Designing a minibinder against Immunity protein 51

Target sequence: MAISLFCYSSHAAEDVEGILDLLSVRHREFFAGKFLLSSVDDLEGAATCSDSISLEIALEHGMRASCFFLIYLNDKSAAGLLPKVETIIKNALGDSNVLILFNNEERR

Starting binder sequence: GIKLTVEEHNGVFMFRSEKGKTVTAVPLPSEDKPVYQFTLKGKEKEVTINPENFTEELIEAAKELLQ

Modelled complex:
């Protein structure tokens, strides 16, 4: 089973990209092979012209998202570390500024 | 049939039905043909996609989960 954390944030995509770059270095034990971070997708540009599924999903969970990124479980033996990764992300972005959905479905 | 809207972000596909259900397809590592894991509300399946009929096979896989 593939496991991904779908992360929506109310912060600007540029700010999140910078924070994730710092986290990748600071927490290499997680992000150098166990978990992979995607690039950050800017949702504000896409929303100006049409409806967006990503924006609707985030709104359904109470967030006006400005960006989106994935955390992919690359090494299945590291699945037990998911809660630590979630905590790292929430601490870095602010608990109220990030929405984490397990496989885009279950709020974590 | 089922009508879907489709959106792609960072290689991930999202499919939304008229009833508001969302299927997500995440790419998996593969050496030959593209492989995606499709998920909907705890249901999941891995699908190998024929690149010659890429879009239709993605849509068809999403529709199967929605049934």
């Amino acid at each position: 089973m593939a496991i991904s954390l779908f992360c929506y944030s109310s912060h600007a995509a540029e700010d999140v990209e910078g924070i994730l770059d710092l986290l990748s270095v600071r927490h290499r034990e997680f992000f150098a092979g166990k978990f992979l971070l995607s690039s950050v997708d800017d949702l504000e540009g896409a929303a100006t012209c049409s409806d967006s599924i990503s924006l609707e999903i985030a709104l359904e969970h109470g967030m006006r998202a400005s960006c989106f990124f994935l955390i992919y479980l690359n090494d299945k033996s590291a699945a037990g570390l998911l809660p630590k990764v979630e905590t790292i992300i929430k601490n870095a972005l602010g608990d109220s500024n990030v929405l984490i959905l397990f496989n885009n479905e279950e709020r974590r | 049939g089922i009508k879907l809207t489709v959106e792609e972000h960072n290689g991930v596909f999202m499919f939304r039905s008229e009833k508001g259900k969302t299927v997500t397809a995440v790419p998996l590592p593969s050496e030959d043909k593209p492989v995606y894991q499709f998920t909907l509300k705890g249901k999941e399946k891995e699908v190998t996609i024929n690149p010659e009929n890429f879009t239709e096979e993605l849509i068809e896989a999403a529709k199967e989960l929605l049934q």

All structures and binding effects here come from computation, not from measurement.

1. Q: Is predicted binding lower or higher after the binder edits Arg16Leu + Leu28Ala + Glu44Phe? A: Lower, so the starting design remains the reference, the best design so far. Binder Arg16 lies against target Ile53 and forms salt bridges with target Glu56 and Glu60, which leucine cannot do. That loss is a plausible cause, but the edited binder cannot be placed reliably, and the changes near target Ala2 and Met1 may also matter.

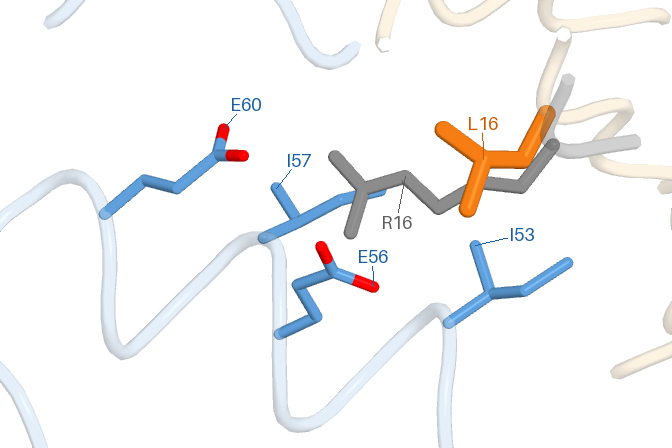
Arg16Leu with target Ile53, Glu56, Ile57 and Glu60, showing the old side chain in gray, the new in orange and target residues in blue. Dashes in these pictures mark polar contacts in a single prediction; a bond that most other predictions lack is treated as absent in the text.

2. Q: What does Lys21Arg + Leu40Phe + Glu44Gln do to binding? A: It strengthens predicted binding, and all three edits enter the reference. Binder Gln44 keeps the contact with target Met1, Phe40 loses a backbone hydrogen bond to target Glu105, and position 21 has no lasting partner. Elsewhere, binder Met14 and Thr24 gain packing against target Ser54 and Asn104, respectively, so the benefit may be indirect.

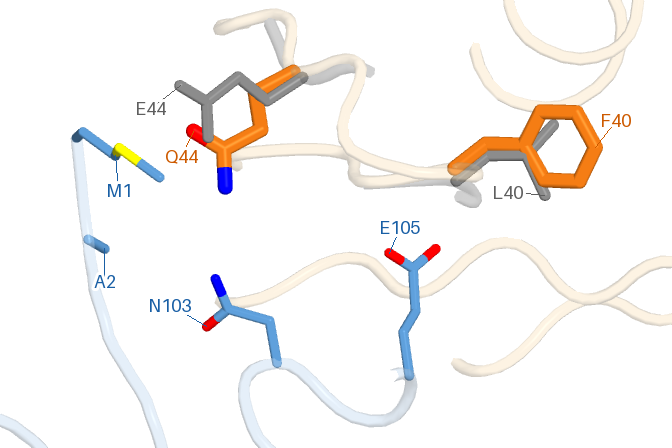
Glu44Gln and Leu40Phe with target Met1, Ala2, Asn103 and Glu105.

3. Q: Does Thr5Gln + Lys63Arg damage binding to the target? A: It doesn't; modelled binding improves, and both edits are kept. On the binder's first strand, Thr5 only grazes target Ile53, whereas the longer Gln5 rests against target Asp51 and Ile53 and hydrogen-bonds to the Asp51 backbone. This added reach is the likelier explanation, since position 63 in the binder's helix stays clear of the interface. Binder Met14 loses its contact with target Ser54.

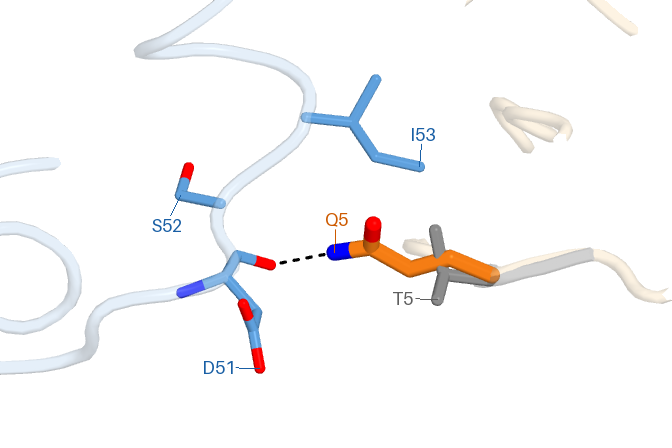
Thr5Gln with target Asp51, Ser52 and Ile53.

4. Q: Is predicted binding lower or higher after Gly11Asp + Lys19Glu + Leu28Val + Glu64Arg? A: Higher, and this becomes the reference. Binder positions 11, 19 and 64 have no stable target contact before or after, and the shorter Val28 loosens a loop contact with target Ala2. Binder Met14 regains target Ser54, but the contacts do not clearly explain the improvement.

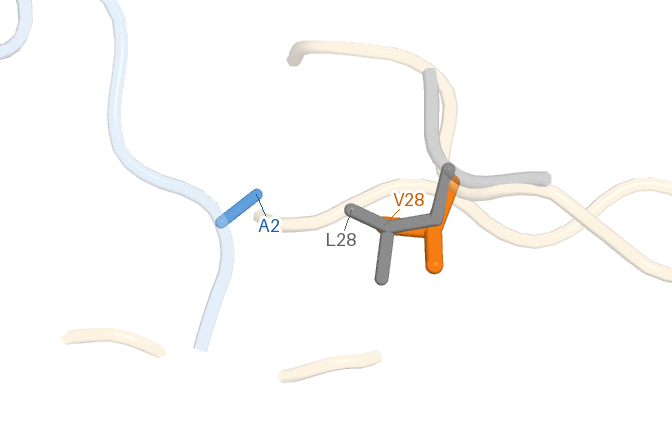
Leu28Val with target Ala2.

5. Q: What does Glu7Ala + Gln37Phe + Phe40Ile + Lys41Thr do to binding? A: It greatly weakens predicted binding, and the reference stands. Binder Glu7, on the first strand, hydrogen-bonds to target Ser54 and to the backbone of target Ile53 and Ser54, while binder Gln37 bonds to the backbone of target Ala2. Alanine and phenylalanine side chains cannot make such bonds. With no trustworthy model of the edited complex, however, the cause remains uncertain.

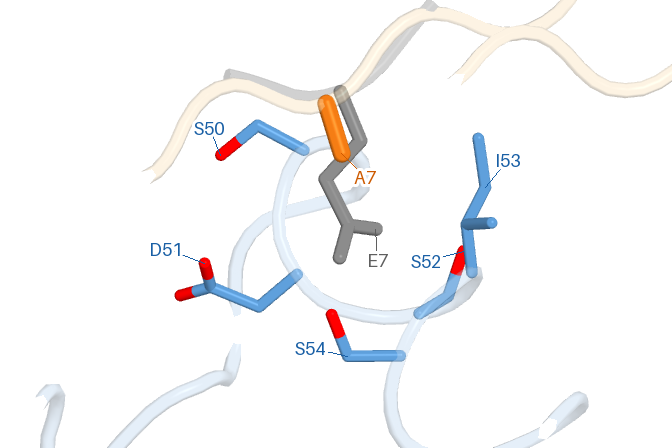
Glu7Ala with target Ser50, Asp51, Ser52, Ile53 and Ser54.

6. Q: Does Glu7Trp + Gln44Tyr damage binding? A: It does; computed binding suffers badly, and neither edit is kept. Binder Trp7 touches target Asp51, Ile53 and Phe68 but makes none of the glutamate's hydrogen bonds, and binder Met14 loses target Ser54. Binder Tyr44 still meets target Met1. This suggests that bulk at position 7 is a poor substitute for a carboxylate accepting hydrogen bonds at the start of a target helix.

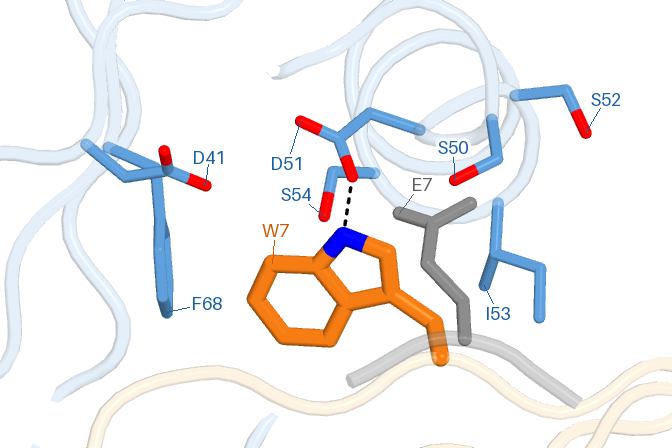
Glu7Trp with target residues including Asp51, Ser52, Ile53, Ser54 and Phe68.

7. Q: Is predicted binding lower or higher after Thr22Ile + Phe38Leu? A: Higher, and both edits carry forward. On the binder's third strand, Thr22 only brushes target Ile53, Ile57 and Glu105, while Ile22 settles against the two isoleucines. A nonpolar side chain probably suits this hydrophobic helix face better, and binder position 38 has no steady contact either way. Binder Arg16 gains packing with target Glu56 but loses its salt bridge to Glu60, and binder Val12 loses target Leu70.

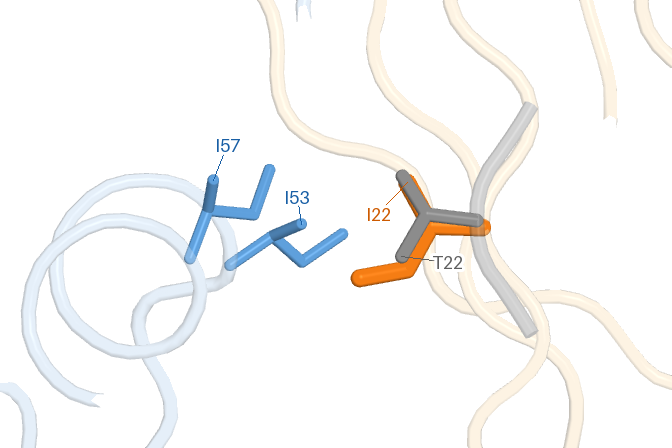
Thr22Ile with target Ile53 and Ile57.

8. Q: What does Gln5Thr + Ile22Thr + Val28Leu + Gln44Glu do to binding? A: It sharply weakens modelled binding, so these returns to starting residues are dropped. Binder Thr5 gives up the hydrogen bond to target Asp51, and Thr22 only skims target Ile53 and Ile57, while binder positions 28 and 44 keep similar contacts. The losses at 5 and 22 likely matter most. Restored contacts of binder Val12 with target Leu70 and binder Arg16 with target Glu60 do not compensate.

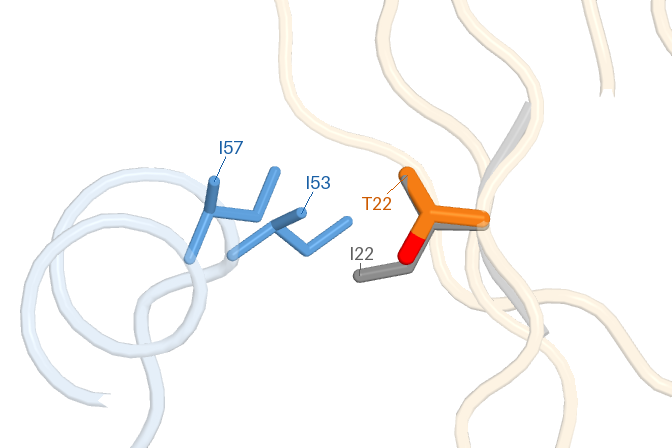
Ile22Thr with target Ile53 and Ile57.

9. Q: Does His9Val + Ile22Val damage binding? A: It does; predicted binding suffers, and the reference is unchanged. Binder Val9 still touches target Asp41 and Phe68 but lacks the histidine's hydrogen bonds to target Asp41 and Ser54. Among other shifts, binder Met14 loses target Phe68. Because binder Val22 retains both isoleucine partners, the missing polar bonds at position 9 are the more likely cause.

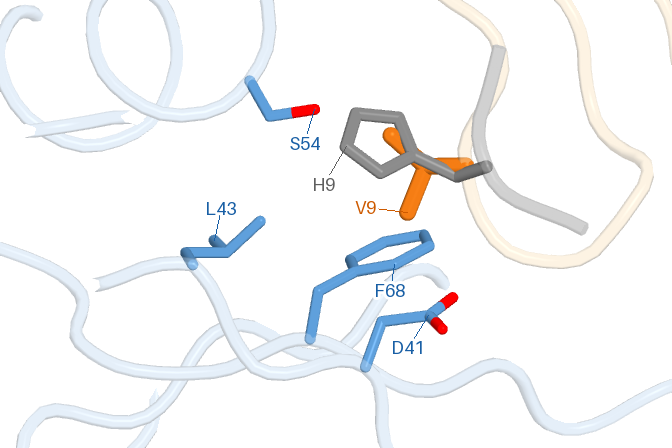
His9Val with target Asp41, Leu43, Ser54 and Phe68.

10. Q: Is predicted binding lower or higher after Ile22Met? A: Lower, so Ile22 stays. Binder Met22 lies against target Glu56 and Ile57 and no longer covers Ile53, although binder Val12 regains target Leu70. This step isolates position 22 and suggests that hydrophobicity alone is not enough: compact, branched isoleucine seems to fit the target's isoleucine pair better than a long, flexible chain.

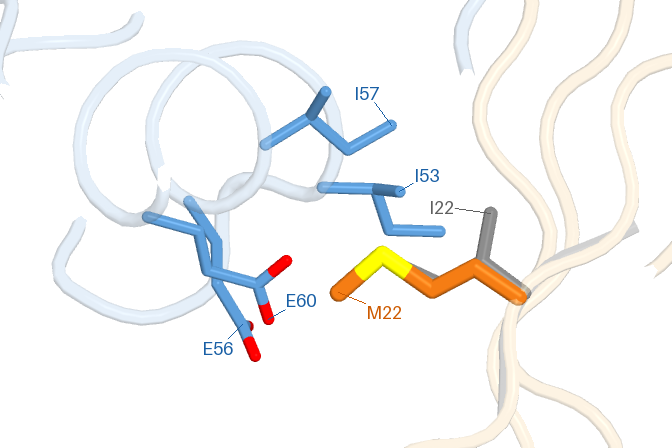
Ile22Met with target Ile53, Glu56, Ile57 and Glu60.

11. Q: What does His9Val + Gly42His do to binding? A: It weakens computed binding greatly, and both edits are discarded. Binder Val9 again forfeits the hydrogen bonds to target Asp41 and Ser54. Binder Met14 also loses target Ser54 and Phe68, and binder Ile22 loses target Ile57. Binder His42 keeps the backbone bond to target Glu105, but replacing a loop glycine may add strain, which could explain a larger drop than in step 9.

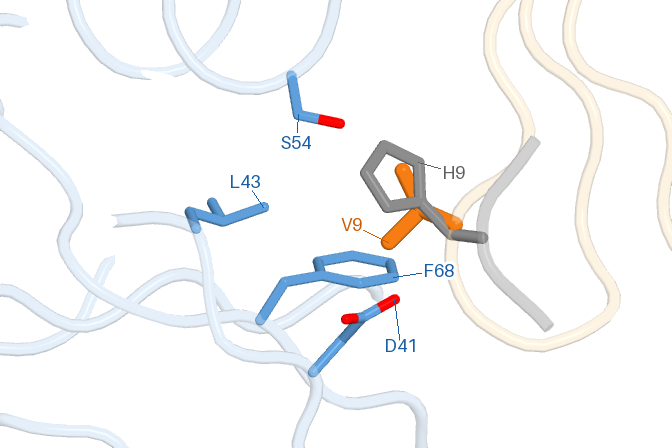
His9Val with target Asp41, Leu43, Ser54 and Phe68.

12. Q: Does Asn10Gly + Lys41Arg + Lys45Val damage binding? A: It doesn't; predicted binding improves, giving a new reference. Binder Gly10 loses a hydrogen bond to target Ser39 and only grazes target Asp41. Binder Arg41 preserves the backbone bond to target Glu105, and position 45 remains off the interface. Binder Val12 and Val26 both gain contact with target Leu70, perhaps because a glycine in the turn lets the strands seat better.

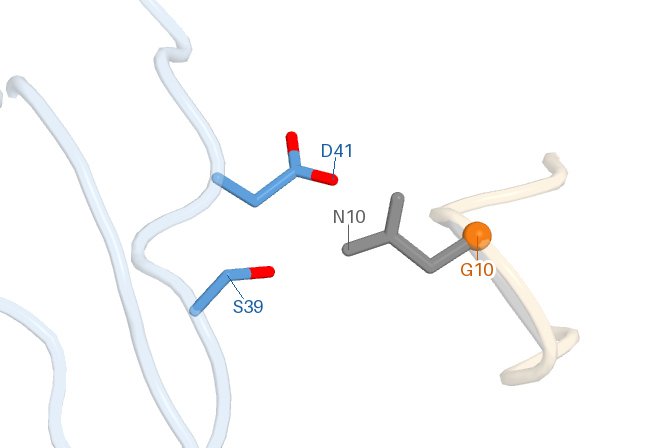
Asn10Gly with target Ser39 and Asp41.

13. Q: Is predicted binding lower or higher after Phe15Val? A: Much lower, and Phe15 is retained. Either residue makes only glancing contact with target Ile53, and binder His9 even gains a hydrogen bond to target Ser54, so the contacts do not explain the result. Since strand side chains alternate sides, Phe15 may point into the binder's core and support its target-facing neighbours Met14 and Arg16.

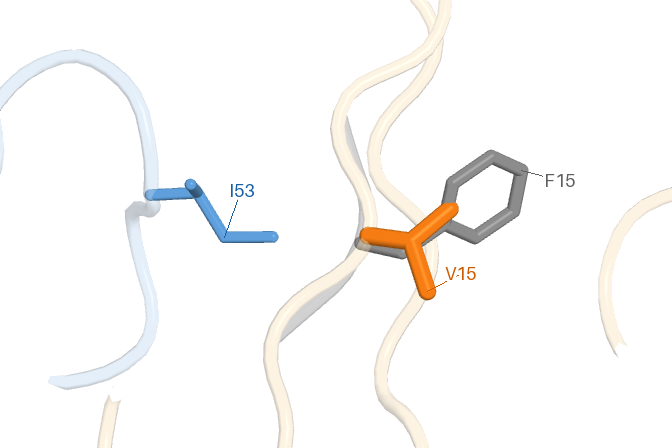
Phe15Val with target Ile53.

14. Q: What does Glu7Arg + Glu46Ser do to binding? A: It severely weakens modelled binding, and the reference holds. Binder Arg7 forms a salt bridge with target Asp51 but loses the hydrogen bonds to target Ser52, Ile53 and Ser54. Binder Gln5 and Arg16 lose their bonds to the target Asp51 backbone, and binder His9 trades its bond to target Asp41 for one to Ser54. Binder Ser46 sheds only a faint contact with target Met1, so the disrupted network around position 7 is the probable cause.

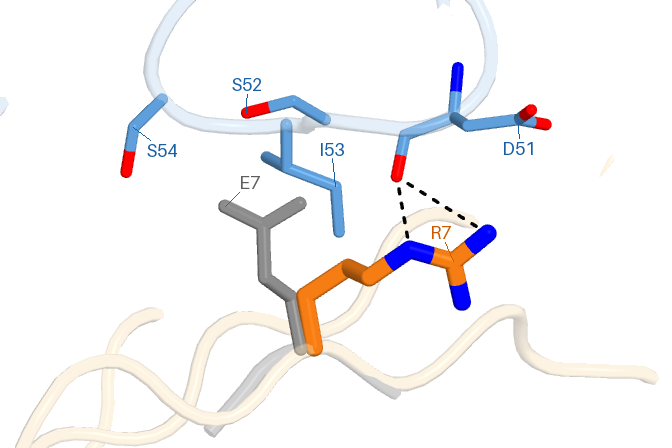
Glu7Arg with target Asp51, Ser52, Ile53 and Ser54.

15. Q: Does Gln37Asn damage binding? A: It doesn't; computed binding improves, and Asn37 joins the reference. This shorter amide on the binder's fourth strand stays against target Ala2 but no longer hydrogen-bonds to its backbone. Binder His9 gains a hydrogen bond to target Ser54, and binder Pro29 replaces Val26 against target Tyr72. The benefit may therefore come from a small adjustment in how the binder sits.

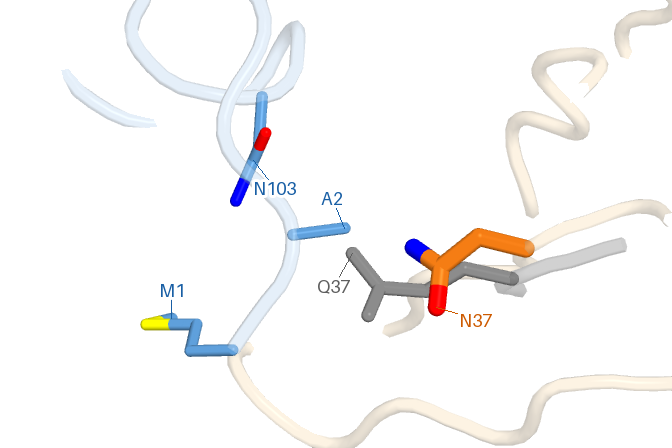
Gln37Asn with target Met1, Ala2 and Asn103.

16. Q: Is predicted binding lower or higher after Glu7Asp + Val28Phe? A: Lower, and neither edit is kept. Binder Asp7 keeps the charge and the bonds to the backbone of target Ile53 and Ser54, but loses those to the side chains of target Ser52 and Ser54. Binder Phe28 now meets target Ala2, and binder Val26 regains target Tyr72. Aspartate may be too short to complete the network, though a cost from Phe28 cannot be excluded.

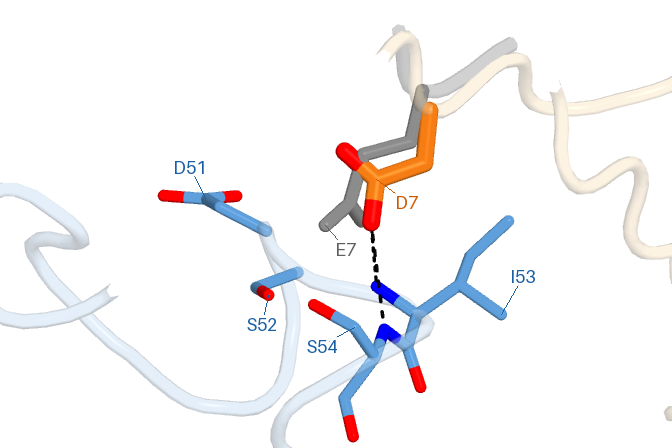
Glu7Asp with target Asp51, Ser52, Ile53 and Ser54.

The best design overall comes from step 15. It is predicted to bind far better than the start, and its interface is modelled with confidence.

Final binder sequence: GIKLQVEEHGDVFMFRSEEGRIVTAVPVPSEDKPVYNLTFRGKQVEVTINPENFTEELIEAARRLLQ

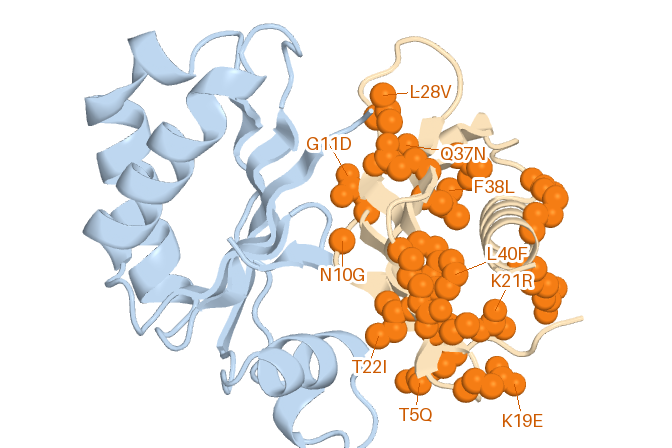
The whole final complex, with the target in pale blue, the binder in pale orange and side chains that differ from the start as orange spheres.

Against this target, the predictions favor a polar first strand on the binder: Gln5 reaching the backbone of target Asp51, Glu7 bonding to target Ser52, Ile53 and Ser54, and His9 linking target Asp41 and Ser54. Beside it they favor a hydrophobic surface, with binder Ile22 against target Ile53 and Ile57, and binder Val12, Met14 and Val26 covering the patch formed by target Phe6, Phe68 and Leu70.

Around this centre, the best model pairs binder Arg16 with target Asp51 and Glu56, binder Thr24 with target Asn104, and the backbone of binder Arg41 and Gly42 with target Glu105. The binder amides Asn37 and Gln44 meet target Ala2, with asparagine preferred to glutamine at 37.

Single edits argue against methionine at binder position 22 and against shrinking Phe15 to valine, even though it scarcely contacts the target. The predictions also disfavor replacing binder Glu7, even with aspartate, or putting aliphatic residues in place of His9 or Arg16, although those changes appear only alongside other edits.